# Nanobody substitutions against a DUF302 protein

The target is a DUF302 domain-containing protein from Chitinophagia.

Target sequence: MKVEKTILPPAVLVSLYKDSLVLAEKEIKPVKIAENKLPGREKETISEASEMASPIKYLGDHHKKILVVVNDPASVYLNETDFILLTSILNACRLTIADIALINVGNQKASLHEMLTKLPSLLVIAFDLDSKALKIKLPTTLYKTTPLGETNLLFSAALSSMQGSSTDAKKEKGKLWSVLKQIFQL

Starting nanobody, numbered sequentially along the chain: EVQLVESGGGLVQAGGSLRLSCAASGFTVSRNNMYWYRQAPGKEREWVAAIDTDGGTFYADSVKGRFTISRDNSKNTVYLQMNSLKPEDTAVYYCNVHIPGDDEFGDAYWGQGTQVTVSS

All structures and binding changes described here are computed predictions, not experimental observations.

## E104W

What happens when E104W puts a large aromatic side chain into the nanobody's CDR3 loop?

The substitution is predicted to be harmless but brings no gain, so the starting design remains the baseline. The glutamate rests against target W177, while tryptophan also reaches target K173 and G174. Touching more of the target does not necessarily improve a design.

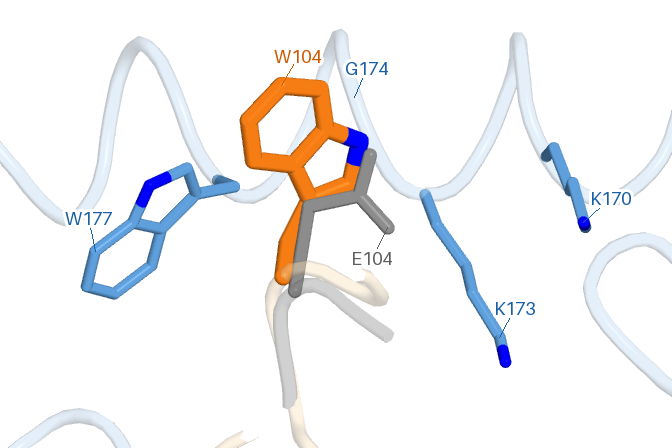
E104W is shown with the old side chain in gray, the new one in orange, and target K170, K173, G174 and W177 in blue. Here and below, any dashes link polar atoms that lie close in one sampled model; only those that persist from model to model count as bonds in the text.

## F105T

How does a small, polar threonine fare at the next CDR3 position, in F105T?

It is predicted to be very harmful. The baseline's phenylalanine nestles among target helix residues S88, I89, K173, L176 and W177, whereas this candidate cannot be placed reliably on the target. Threonine is probably too small and polar for this largely hydrophobic site.

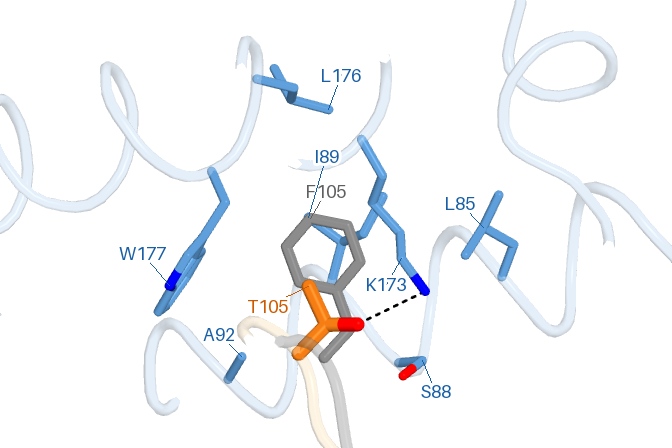
F105T is shown among target S88, I89, K173, L176 and W177.

## N33H and F105W

What comes of pairing N33H in CDR1 with F105W in CDR3?

The pair is predicted to be strongly harmful. In the baseline, nanobody N33 hydrogen-bonds to target N91 and the backbone of L95, and lies against T96. Histidine may disturb those bonds, and tryptophan may crowd the phenylalanine's site. The candidate has no dependable bound structure, and the two effects cannot be separated.

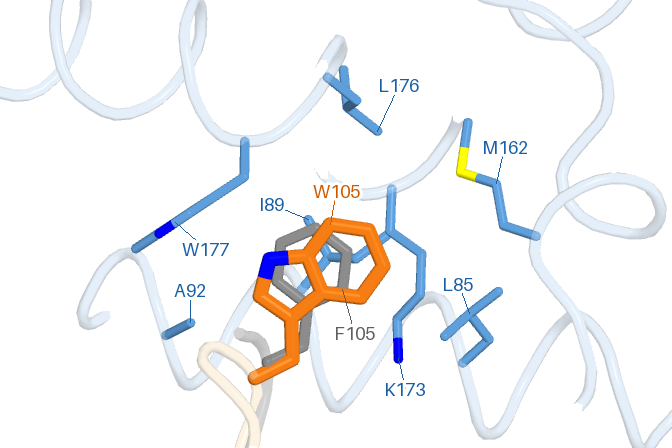
F105W appears with target L85, I89, A92, M162, L176 and W177.

## N33S and F105K

Does it matter if those positions instead become serine and lysine, through N33S and F105K?

Yes, the combination is predicted to be very harmful, and its binding arrangement is uncertain. Serine may fall short of target N91 and L95, while lysine would bring a positive charge into a hydrophobic site beside target K173. Either or both could be responsible.

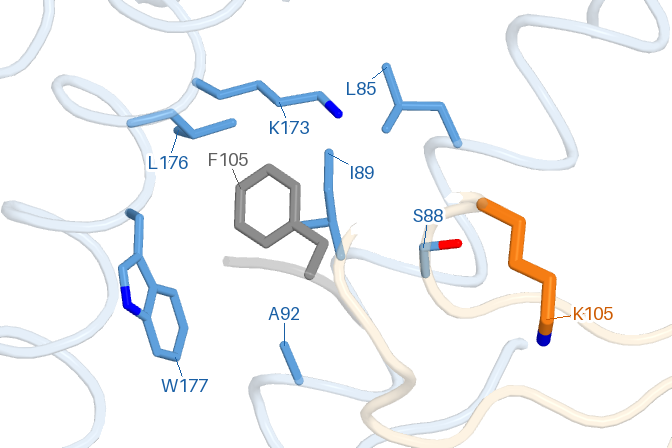
F105K is overlaid on the baseline's pose, near target I89, K173, L176 and W177.

## F105L

What is the effect of F105L, which keeps this CDR3 side chain hydrophobic?

Even this conservative substitution is predicted to be very harmful. No trustworthy placement emerges, so leucine's contacts are unknown. Hydrophobicity alone appears insufficient: the site around target I89, L176 and W177 may need the size and flat shape of a phenyl ring.

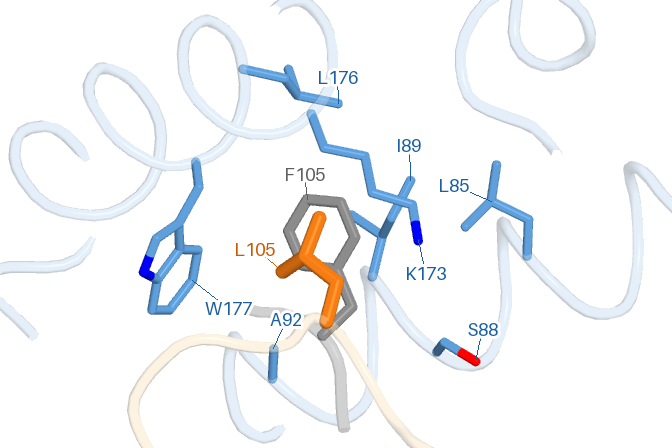
F105L is superimposed on the baseline's pose, among target I89, A92, L176 and W177.

## Y35W

How does the design respond when Y35W enlarges an aromatic residue in CDR1?

The larger ring is predicted to be harmful. Tyrosine touches and hydrogen-bonds to target N91, whereas tryptophan lies against target T87, T96 and I97, and the nanobody shifts.

Nanobody A50 now meets target T96 while N33 loses that contact, and nanobody E44 and R45 each lose an interaction with target E80. Nanobody D61 also approaches the target's own D61, a like charge. The extra bulk seems to unsettle the wider interface.

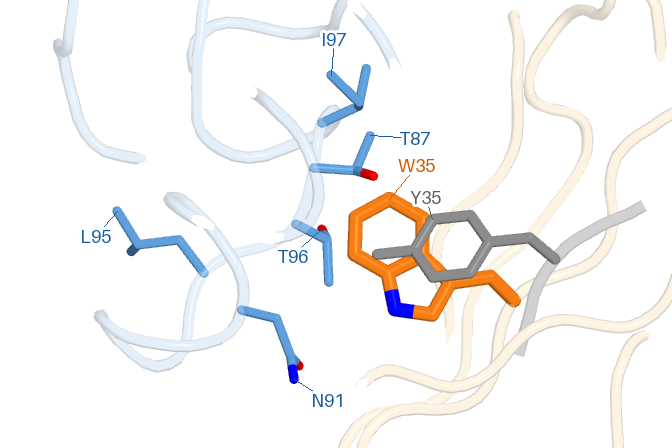
Y35W is drawn beside target T87, N91, L95, T96 and I97.

## F58Y and F105L

What if F105L is accompanied by F58Y, which adds a hydroxyl in CDR2?

Together they are predicted to be very harmful. Nanobody F58 touches target A98 in the baseline, but the candidate's contacts cannot be assigned with confidence. Since F105L alone does comparable damage, the result shows only that tyrosine fails to rescue it.

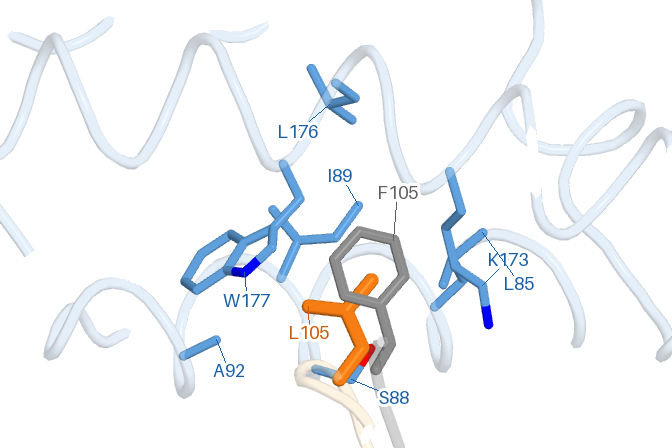
F105L is shown with target L85, S88, I89, L176 and W177.

## N33K and F58L

How does a candidate with N33K in CDR1 and F58L in CDR2 compare with the baseline?

These substitutions are predicted to be highly harmful, leaving no convincing complex even with nanobody F105 intact. A long, charged lysine probably cannot reproduce asparagine's bonds to target N91 and L95. Leucine may also alter the contact with target A98, so the loss cannot be pinned on lysine alone.

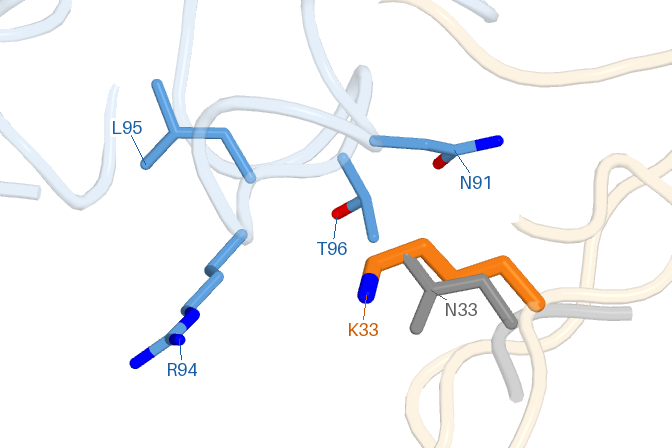
N33K appears near target N91, R94, L95 and T96.

## N33D and E104R

What follows when N33D adds a negative charge in CDR1 and E104R reverses one in CDR3?

This pairing is predicted to be very harmful, and the nanobody's placement becomes unreliable. Aspartate resembles asparagine in shape but lacks its side-chain hydrogen-bond donor, which may matter at the backbone of target L95. Arginine, replacing the glutamate against target W177, could be repelled by target K173. Neither explanation is tested separately.

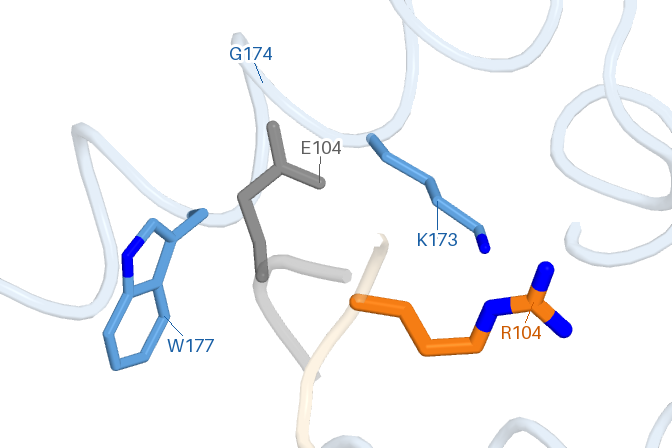
E104R is laid onto the baseline's pose beside target K173, G174 and W177.

## G56R and A108N

What do two larger, polar side chains do, with G56R in CDR2 and A108N in CDR3?

The pair is predicted to be helpful, and this candidate becomes the baseline. Neither original residue makes a steady target contact. The arginine now grazes target H63 and D99, and the asparagine brushes target I84. Elsewhere, nanobody H98 gains a hydrogen bond to target N91.

A positive charge near target D99 plausibly helps, but the new side chains' contacts are light, and neither substitution can take sole credit.

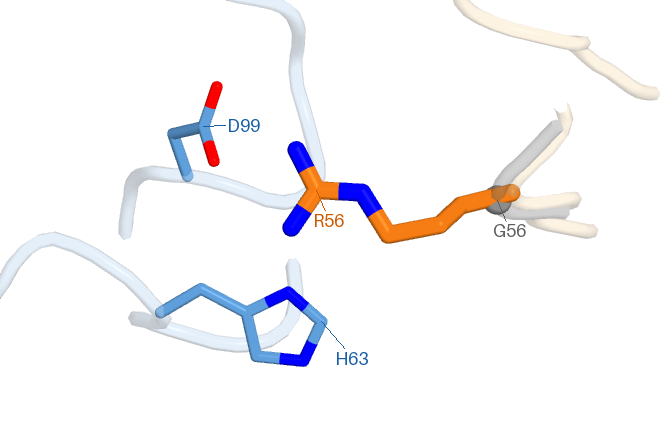
G56R is shown with target H63 and D99.

## H98N

Where does H98N, which trades a CDR3 ring for a smaller amide, leave the design?

H98N is predicted to be helpful and joins G56R and A108N in the baseline. Histidine contacts target T87, S88 and N91, hydrogen-bonding to the last two. Asparagine keeps only the contact and hydrogen bond with S88. It may fit more comfortably against the target helix, but the contacts alone do not explain the gain.

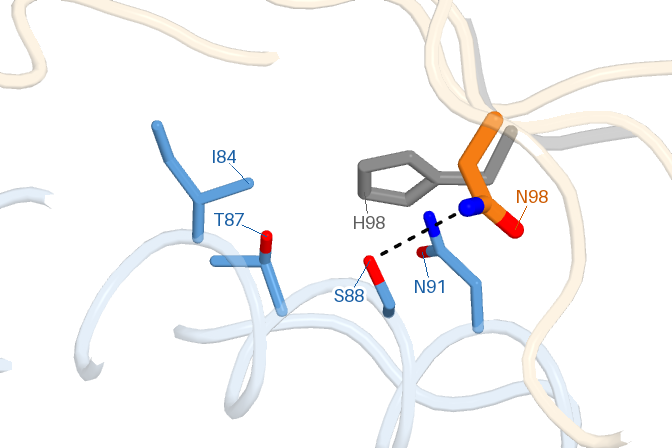
H98N is drawn alongside target I84, T87, S88 and N91.

## N33Y and Y35F

What results from changing CDR1 at two positions, with N33Y and Y35F?

The double substitution is predicted to be severely harmful, with no credible bound arrangement. A bulky tyrosine probably cannot fit where asparagine bonds to target N91 and L95. Nanobody Y35, which rests against target T87 in this baseline, loses only its hydroxyl, though that could contribute too.

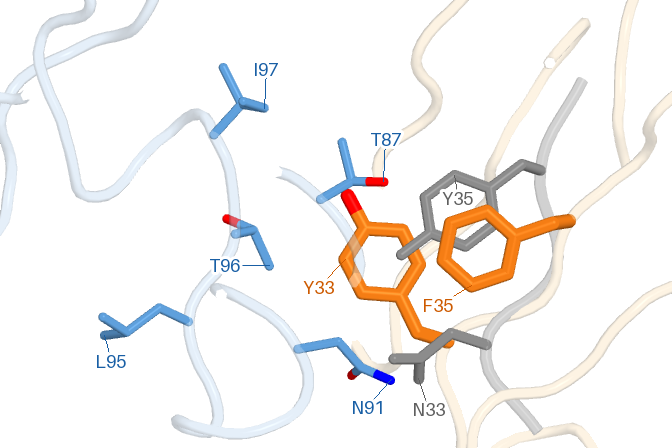
N33Y and Y35F appear with target T87, N91, L95, T96 and I97.

## N98Q and E104V

How does CDR3 respond to a longer amide in N98Q and a small hydrophobic residue in E104V?

The combination is predicted to be harmless, but it offers no advantage and is not kept. Glutamine still touches target S88, while the hydrogen bond moves from S88 to T87. Valine retains glutamate's contact with target W177 and adds K173. Both nanobody positions seem to allow some variety.

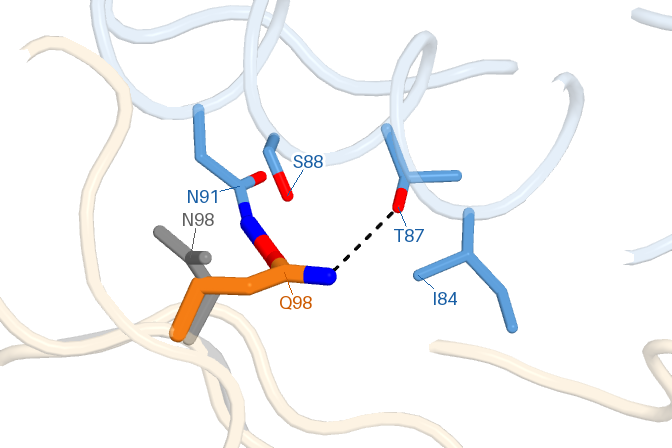
N98Q is shown beside target I84, T87, S88 and N91.

## F58T and D107T

What happens when threonine enters both CDR2 and CDR3, through F58T and D107T?

The change is predicted to be helpful, and both substitutions pass into the baseline. Phenylalanine at position 58 lies against target T96 and A98. Threonine there touches target I97 and A98 and hydrogen-bonds to target D61 and the backbone of A98.

Nanobody position 107 has no steady target contact before or after. The new hydrogen bonds offer a plausible explanation, although an indirect effect of D107T cannot be excluded.

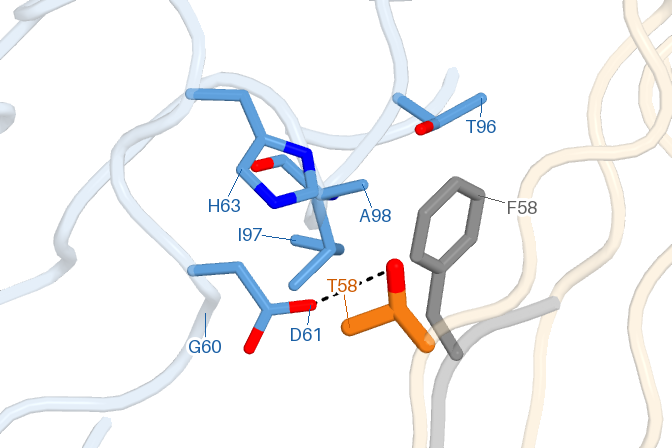
F58T is drawn among target D61, H63, T96, I97 and A98.

## N33G and N108G

What is the effect of replacing two asparagines with glycine, N33G in CDR1 and N108G in CDR3?

Removing these side chains is predicted to be very harmful, so the baseline stands. Nanobody position 33 loses its hydrogen bonds to target N91 and L95 and only skims N91 and T96. Position 108, which by now hydrogen-bonds to target S88, loses steady contact altogether.

Nanobody D103 also loses its salt bridge to target K173. Nanobody E104 gains a contact with target G174, and nanobody D52 meets target T96 but nears the like-charged target D99. Lost polar bonds and looser loops may both contribute, and neither substitution can be singled out.

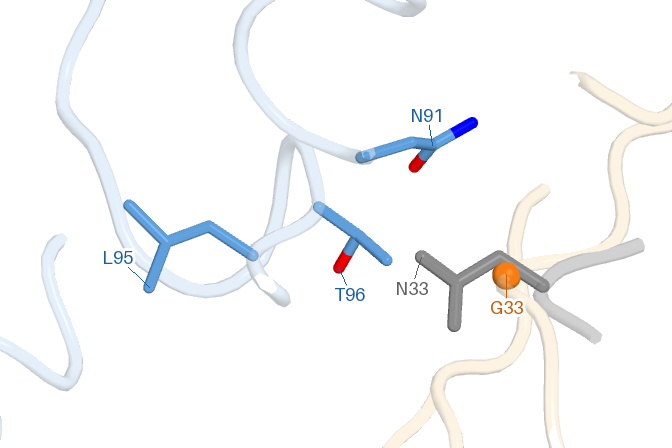
N33G is shown near target N91, L95 and T96.

## The resulting nanobody

The best design overall carries G56R, F58T, H98N, D107T and A108N. Together these are predicted to be very helpful relative to the start, and the interface is modelled with confidence.

Final sequence: EVQLVESGGGLVQAGGSLRLSCAASGFTVSRNNMYWYRQAPGKEREWVAAIDTDGRTTYADSVKGRFTISRDNSKNTVYLQMNSLKPEDTAVYYCNVNIPGDDEFGTNYWGQGTQVTVSS

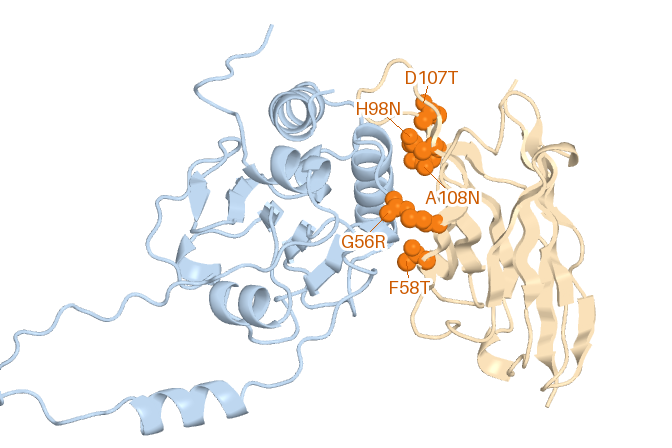
The whole final complex is shown with the target in pale blue, the nanobody in pale orange, and side chains that differ from the start as orange spheres.

## What this target wants from a binder

The predictions favor phenylalanine at nanobody position 105, seated among target I89, L176 and W177. They also favor asparagine at position 33, bonded to target N91 and L95, although its replacements all come with a second substitution.

The modelled framework supplies an aromatic surface, with nanobody Y37, W47 and W110 covering target L59, F83, I84 and I97. Salt bridges join nanobody R45, K64 and D103 to target E80, D61 and K173, respectively. None of these nanobody positions is varied.

Around this core, the predictions favor polar side chains. An amide at nanobody position 98 suits the target helix at S88. The preferred design also has asparagine at 108 bonding to target S88, threonine at 58 bonding to target D61 and A98, and arginine at 56 pairing with target D99, though each arrives as part of a pair. Nanobody position 104 tolerates glutamate, tryptophan or valine.

The predictions argue against shrinking nanobody F105, enlarging Y35 to tryptophan, or giving up the hydrogen bonds of N33.